# Nanobody substitutions against excinuclease ABC subunit B

Target, excinuclease ABC subunit B (possibly one domain of it): METYEEKKNLILDMIAFSTEDGVLPKKDYDFLFVIANALDLEKGDFNNLFLLDLPKITAKTGFRRMQQFYRLAFLMHEGKILNTNESNTIHQISISMGINPDATKKVLKKIEKAPNTVITPEALQKIYKEFHD

Starting nanobody, numbered sequentially along the chain: EVQLVESGGGLVKPGGSLRLSCAASGFTFDKSTMAWFRQAPGKEREFVSAINSDGTTLYADSVKGRFTISRDNAKNSLYLQMNSLRAEDTAVYYCARSGIKIAVIEESLYDYWGQGTLVTVSS

The two are predicted to dock like this:
Amino acid sequence: METYEEKKNLILDMIAFSTEDGVLPKKDYDFLFVIANALDLEKGDFNNLFLLDLPKITAKTGFRRMQQFYRLAFLMHEGKILNTNESNTIHQISISMGINPDATKKVLKKIEKAPNTVITPEALQKIYKEFHD
Amino acid sequence: EVQLVESGGGLVKPGGSLRLSCAASGFTFDKSTMAWFRQAPGKEREFVSAINSDGTTLYADSVKGRFTISRDNAKNSLYLQMNSLRAEDTAVYYCARSGIKIAVIEESLYDYWGQGTLVTVSS
């Protein structure tokens, strides 16, 4: 699957996570657009995601947010080293997602040190529990 | 051809009421999200209210409790009942349509717009 399609799929999951009873508030639309820009999605492609059927979200947990953040960080790091602006952006997004800054640092270090290695759900859950319980 | 034609605007005194209508054609009305936006002279167009295909409504804070959006799918019509009107409600009111299924404030998600109907609230 193309990286661009994976970026769209992440945003679609986040739209579903942010939608309550058929309503998406303006502030949540604006935040999702900030994330889409960080992934270099065009506004037209971002807006077209709202035409799709939203995936069902059975539980909106803090760990689900951590998984979304990991996917975002992984996609932003593909094939490059982040500049200062990109690094500041990813940290600000993590704070807005309610993620502990030390958990963010640990995830980002793992991506940087082993860019070809995917963090398992179990390893990610361990990081999450270390800083959020 | 998609058409949205607003009507019901006019001059009204503060505290008064108006009912706006929007006649729709050229699309599947009952599967669309419909909205009202307004634009005062010299200001940005702003969201007023939306109603999705299942009847879920959304209102701007400035109009909550005073305005009621509704739709009649049999008549392909959208309505806005405006009560307790104030001078700051003076604007051109636009009917807008989107194929999305959720109620959202973001105007870039609405792909068809009417020509507008003027509401003036003045003593």
């Amino acid at each position: 699957m193309e990286t661009y399609e994976e970026k769209k799929n992440l945003i679609l999951d986040m739209i579903a996570f942010s939608t309550e009873d058929g309503v998406l508030p303006k502030k949540d639309y604006d935040f999702l657009f900030v994330i889409a820009n960080a992934l270099d999605l065009e506004k037209g492609d971002f807006n077209n995601l709202f035409l799709l059927d939203l995936p069902k979200i059975t539980a909106k947990t803090g760990f689900r947010r951590m998984q979304q953040f990991y996917r975002l960080a992984f996609l932003m790091h593909e094939g490059k080293i982040l500049n200062t602006n990109e690094s500041n952006t990813i940290h600000q997004i993590s704070i807005s997602m309610g993620i502990n800054p030390d958990a963010t640092k640990k995830v980002l270090k793992k991506i940087e040190k082993a860019p070809n290695t995917v963090i398992t759900p179990e390893a990610l859950q361990k990081i999450y529990k270390e800083f959020h319980d | 051809e998609v058409q949205l034609v607003e009507s019901g605007g006019g001059l009204v005194k503060p505290g008064g009421s108006l009912r706006l209508s929007c006649a729709a054609s050229g699309f599947t009305f009952d599967k669309s999200t419909m909205a009202w936006f307004r634009q005062a002279p010299g200001k940005e167009r702003e969201f007023v209210s939306a109603i999705n295909s299942d009847g879920t409504t959304l209102y701007a804070d400035s109009v909550k409790g005073r305005f009621t959006i509704s739709r009649d799918n049999a008549k392909n019509s959208l309505y806005l009942q405006m009560n307790s009107l104030r001078a700051e409600d003076t604007a051109v009111y636009y009917c807008a349509r989107s194929g999305i299924k959720i109620a959202v404030i973001e105007e870039s998600l609405y792909d068809y717009w009417g020509q507008g109907t003027l509401v003036t609230v003045s003593s």

All structures and binding effects described here came from a prediction model, not from laboratory measurement.

## CDR3 around target F50

The first mutant carried I100L, at a CDR3 isoleucine that rested against target F50. Predicted affinity was lower than for the starting sequence. The model could not place the mutant reliably, so a preference for isoleucine's β-branched shape is only an inference.

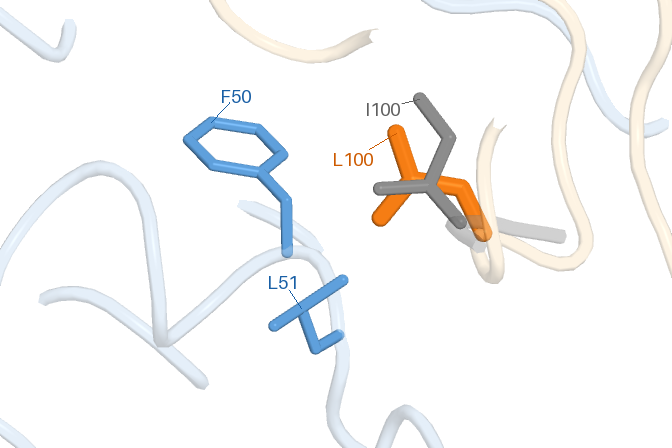
I100L beside target F50 and L51, with the old side chain gray, the new one orange and target residues blue. Here and below, any dashes link polar atoms that lie close in one sampled model; the description keeps to bonds found in a majority of the models.

I100F + V104G + E106S changed the same isoleucine, a valine that grazed target L24, and a glutamate that paired with target K26 and lay against Y29. The calculation disfavored the combination. No dependable complex emerged, and the added bulk, looser backbone and missing charge could each have contributed.

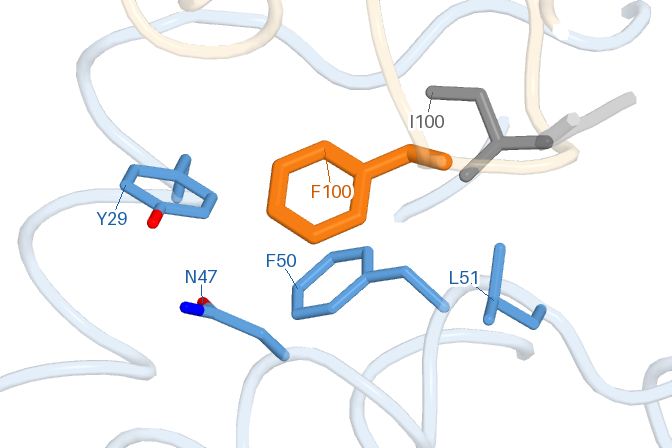
I100F among target Y29, N47, F50 and L51.

In K101P + I105P + E106S, the original residues supplied a salt bridge to target D53, packing against K26 and a salt bridge to K26, respectively. These substitutions were expected to hurt. The binding mode was uncertain, but neither ion pair could survive, and two prolines may have distorted the loop.

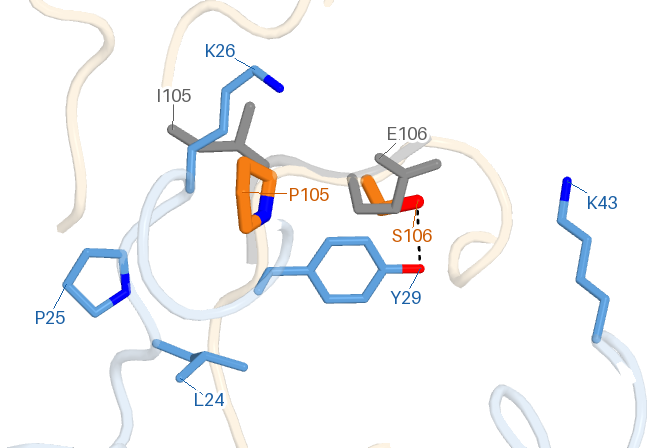
E106S and I105P near target P25, K26 and Y29.

T56L + I102P + L109Y involved a CDR2 threonine brushing target D21 and V23, an isoleucine against T19, G22 and F50, and a leucine against Y29, N47 and F50. By the model, this mutant was less likely to bind. Its geometry was unresolved, although reshaping two hydrophobic contacts around F50 is a plausible cause.

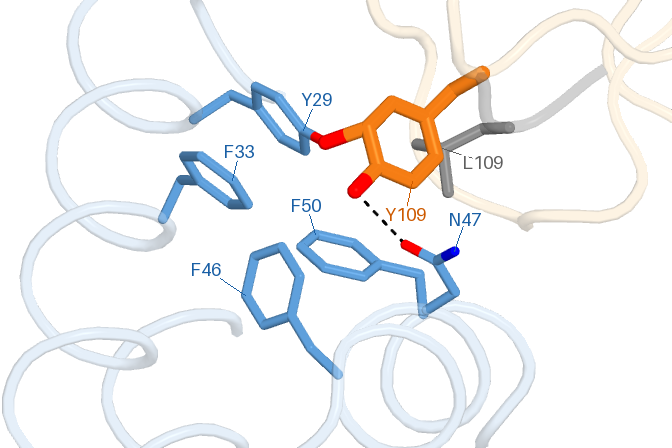
L109Y among target Y29, F33, F46, N47 and F50.

T56V + I100L + I102L altered that peripheral threonine and both isoleucines touching target F50. It was inferior by the score and had no trustworthy placement. I100L had been disfavored alone, so the result says little about the other two substitutions.

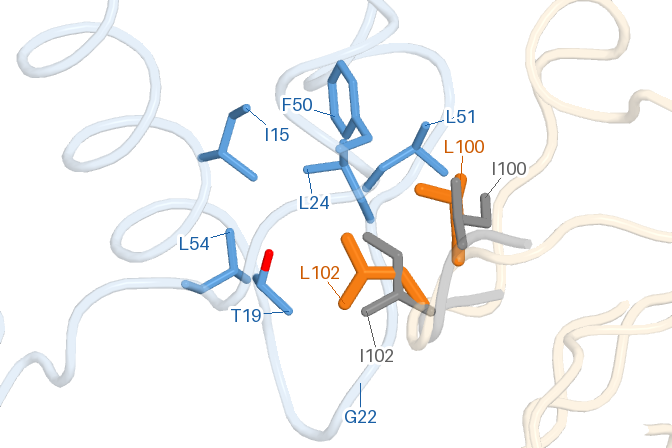
I102L and I100L near target T19, G22, F50 and L51.

## Target L24 to K26 and the neighboring surface

T33V + I105D combined a CDR1 position lacking any stable target contact with the isoleucine lying against target K26. Predicted affinity was much higher, and this mutant became the parent sequence. Binder D105 made a main-chain hydrogen bond with target L24 and packed against P25 and K26. Elsewhere, binder N52 bonded to the backbone of target G22, binder L58 reached target P25, and binder K101 gained a main-chain bond with target F50. Aspartate may have suited the lysine's neighborhood and helped seat the loop, but neither substitution was tested alone.

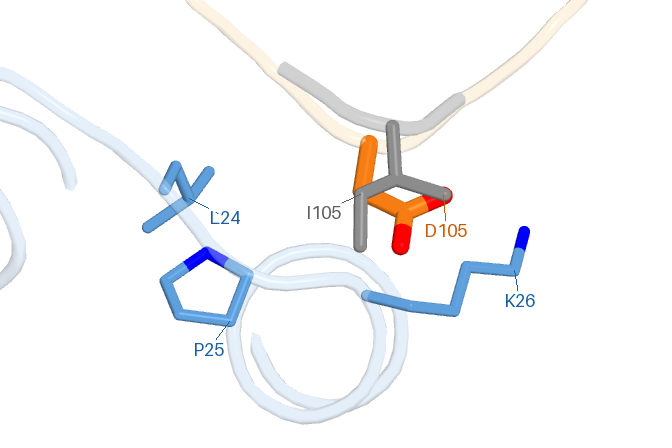
I105D beside target L24, P25 and K26.

I100V + D105Y + E106F replaced the isoleucine on target F50, the new aspartate, and the glutamate that now bridged target K26 and K43. The calculation strongly disfavored it. No reliable arrangement was found, though exchanging two acids for aromatic rings beside lysines probably cost electrostatic complementarity.

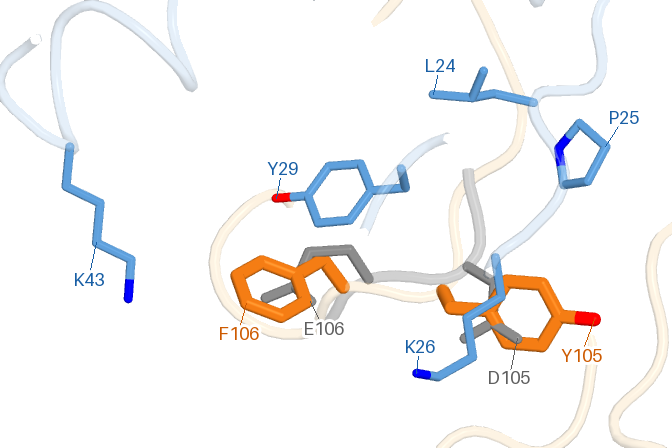
E106F and D105Y near target K26, Y29 and K43.

Before I102R + S108L, the isoleucine touched target T19 and G22, and the serine hydrogen-bonded to N47. This mutant was far inferior by the score. R102 hydrogen-bonded to target T19 and reached L54, but L108 only skimmed K43 and N47. Binder K101 also lost its packing against target D53, and binder E106 its bridge to target K43. The arginine's new bonds apparently could not offset these losses.

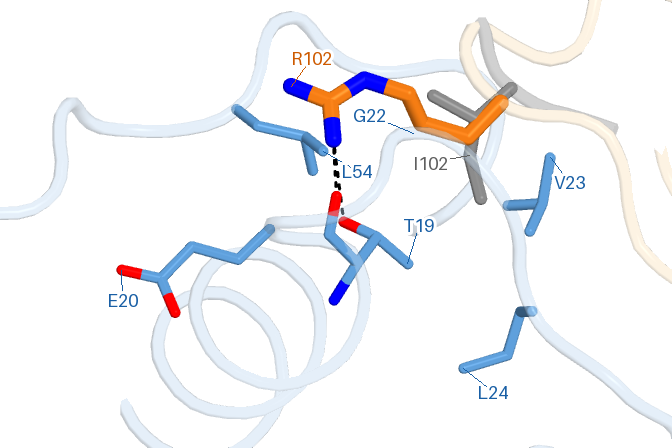
I102R near target T19, G22 and L54.

I100M + I102N + E106I changed the isoleucines on target F50 and on T19 and G22, along with the lysine-paired glutamate. Predicted affinity fell steeply. The model settled on no clear complex; putting a polar group at a packing site while removing the salt bridges may explain the fall.

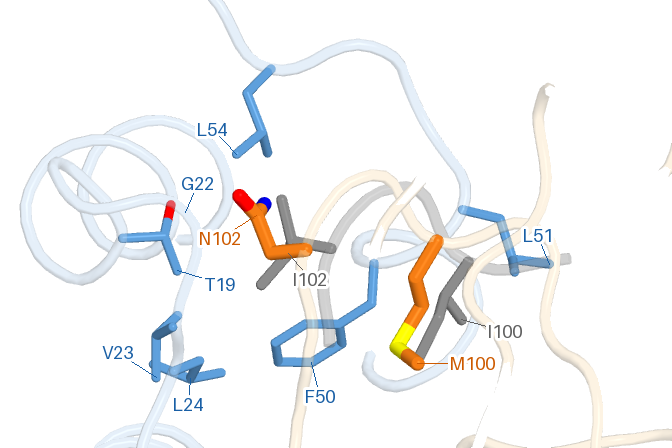
I102N and I100M near target T19, G22 and F50.

## Target N47 to D53

G99L + K101R replaced a glycine scarcely touching target L51 and a lysine that bonded to the F50 backbone, lay along L51 to D53 and paired with D53. Predicted affinity was essentially unchanged, and the parent sequence was kept. Arginine preserved those interactions and added a bond to the L51 backbone, while L99 remained marginal. Contacts with target P25 and K43 were lost, perhaps cancelling any gain.

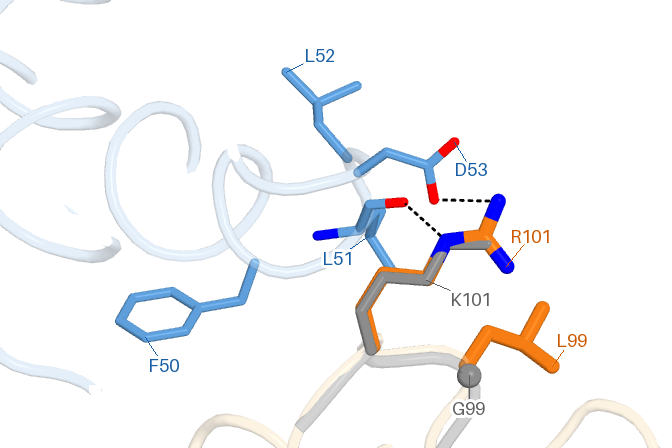
K101R and G99L along target F50 to D53.

S108Q + L109N exchanged the serine bonded to target N47 and the leucine nestled among Y29, N47 and F50. The model rated binding much less likely. It gave no convincing pose, but a polar amide would presumably be a poor replacement for leucine between aromatic rings.

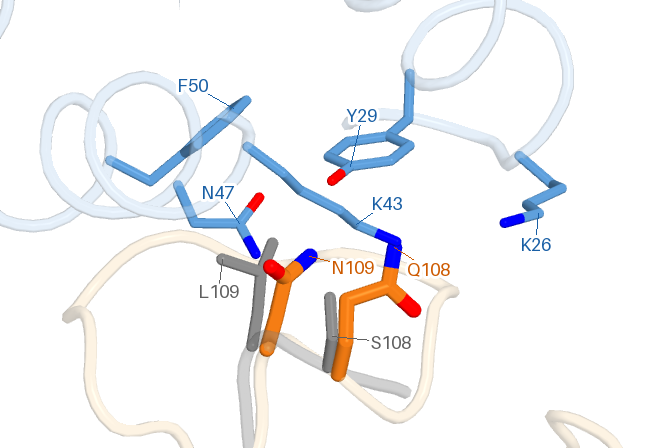
L109N and S108Q, superposed on the parent's pose, near target Y29, N47 and F50.

## The target D21 loop and its surroundings

T56N changed only the CDR2 threonine at the edge of target D21 and V23. The calculation favored it, and it was carried forward. N56 packed against D21 and hydrogen-bonded to its backbone, probably because the amide reached farther than the hydroxyl. Binder I102 gained contact with target L24, although binder V104 and D105 lost interactions with that residue and binder L58 left target P25.

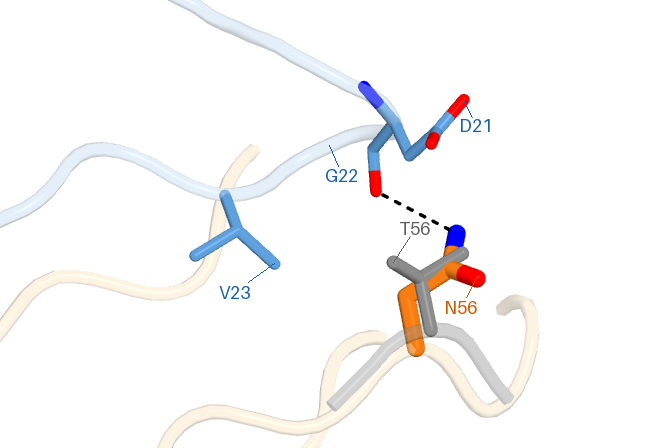
T56N beside target D21, G22 and V23.

N56Q + A103L + D105A altered that asparagine, an alanine whose main chain bonded to target G22 and L24, and the aspartate against K26. Predicted affinity was higher, making this the new parent sequence. Q56 kept the bond to target D21, and L103 retained its backbone pairing while covering target V23. A105 hardly touched K26, so the aspartate was dispensable here. Binder V104 regained target L24 and binder S108 bonded to target Y29, while binder N52 lost its bond to target G22. Burying V23 may have helped, but no single substitution can take the credit.

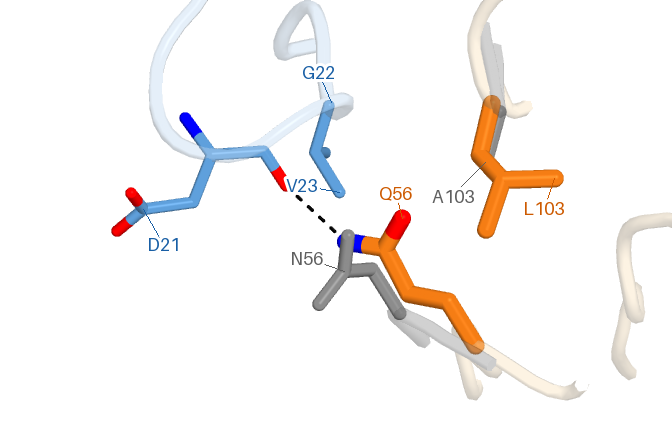
A103L and N56Q beside target D21, G22 and V23.

L103Q + S108M replaced the leucine over target V23 and the serine bonded to Y29 and N47. The pair was expected to hurt. Q103 kept the backbone bonds and the V23 contact, whereas M108 merely brushed target K43 and N47. Losing the serine's hydrogen bonds seems the likelier cause, consistent with the mutant containing S108L.

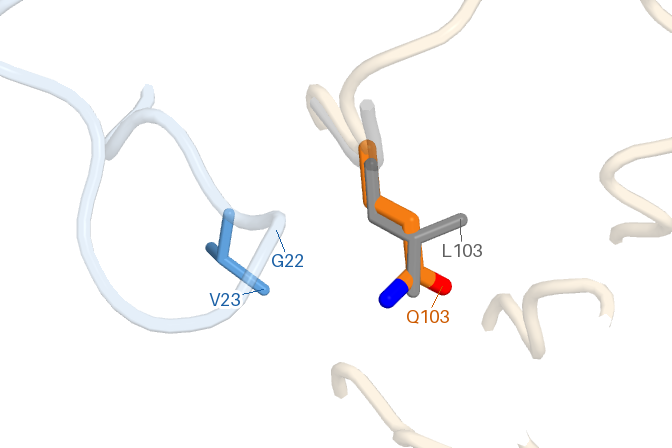
L103Q beside target G22 and V23.

## Around target K26 and D53

In Q56N + E106S, the glutamine had bonded to the backbone of target D21, and the glutamate had bridged K26 and touched Y29. Predicted affinity was far lower. N56 held the D21 bond and S106 hydrogen-bonded to Y29, but the salt bridge was gone, and binder K101 lost packing against target L52 and D53. Since asparagine had been favored at 56 earlier, the missing charge is the stronger suspect.

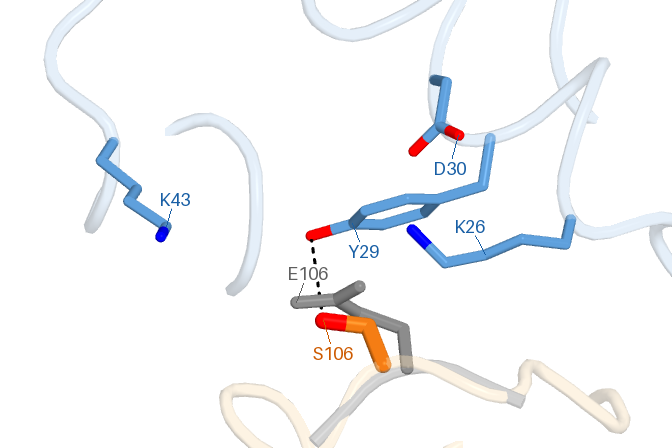
E106S near target K26, Y29, D30 and K43.

A105P + D111N changed an alanine in glancing contact with target K26 and an aspartate with no persistent target partner. The calculation was about neutral, so the parent sequence stayed. P105 packed against target P25 and K26, suggesting that the loop could accommodate a ring here without gaining much from it.

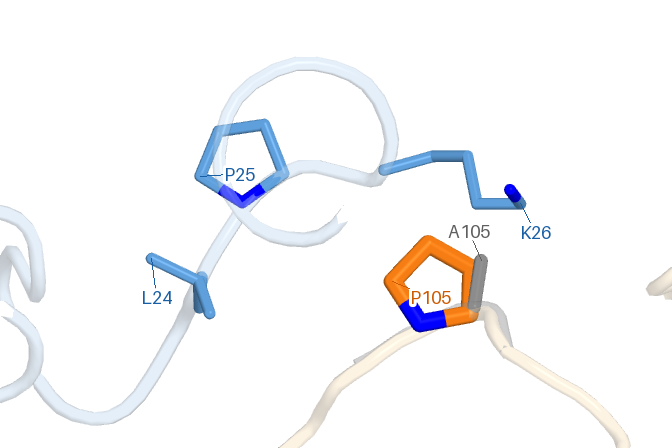
A105P beside target L24, P25 and K26.

L58D + K101D replaced the CDR2 leucine on target V23 and the lysine running along F50 to D53. This mutant was inferior by the score. D58 still touched V23, but D101 made no lasting contact, and binder I102 came away from target T19, G22 and F50. Repulsion from target D53 may have displaced this stretch, even though binder I100 picked up target L51.

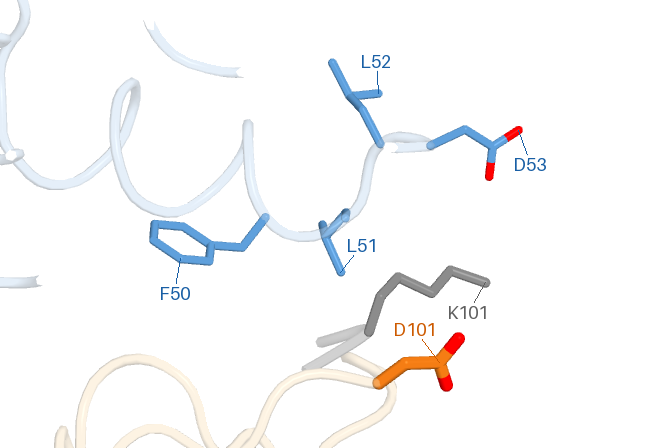
K101D near target F50, L51, L52 and D53.

## What the target wants

The best design overall carried T33V + T56Q + A103L + I105A relative to the start. It was far superior by the score, and its interface was modelled with confidence.

Final sequence: EVQLVESGGGLVKPGGSLRLSCAASGFTFDKSVMAWFRQAPGKEREFVSAINSDGQTLYADSVKGRFTISRDNAKNSLYLQMNSLRAEDTAVYYCARSGIKILVAEESLYDYWGQGTLVTVSS

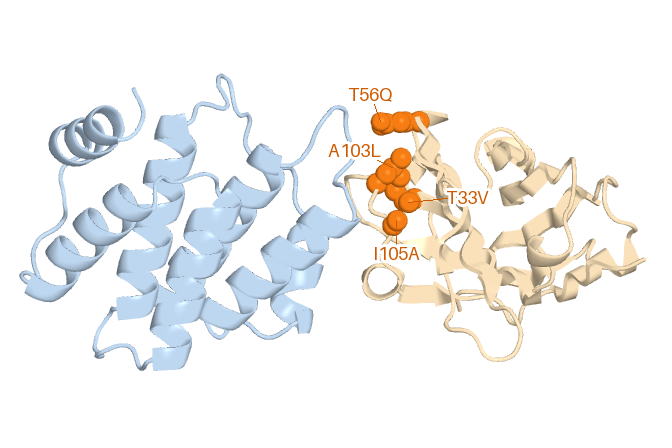
The final complex, with the target pale blue, the binder pale orange and side chains that differ from the start as orange spheres.

The predictions favor a CDR3 that surrounds target F50 with aliphatic side chains at binder positions 100, 102, 104 and 109, and pairs the backbone of 103 with target G22 and L24. Around that core, they favor a positive residue at 101 for target D53, glutamate at 106 for target K26 despite nearby D30, and serine at 108 for target Y29 and N47. An amide at 56 suits the target D21 backbone, and leucines at 58 and 103 cover target V23. Position 105 accommodates aspartate, alanine or proline in suitable backgrounds.

The calculations argue against replacing binder I100, even with leucine. With less certainty, because the substitutions came in groups, they also argue against replacing I102 or L109, an acid at 101, an uncharged residue at 106 and bulky side chains at 108.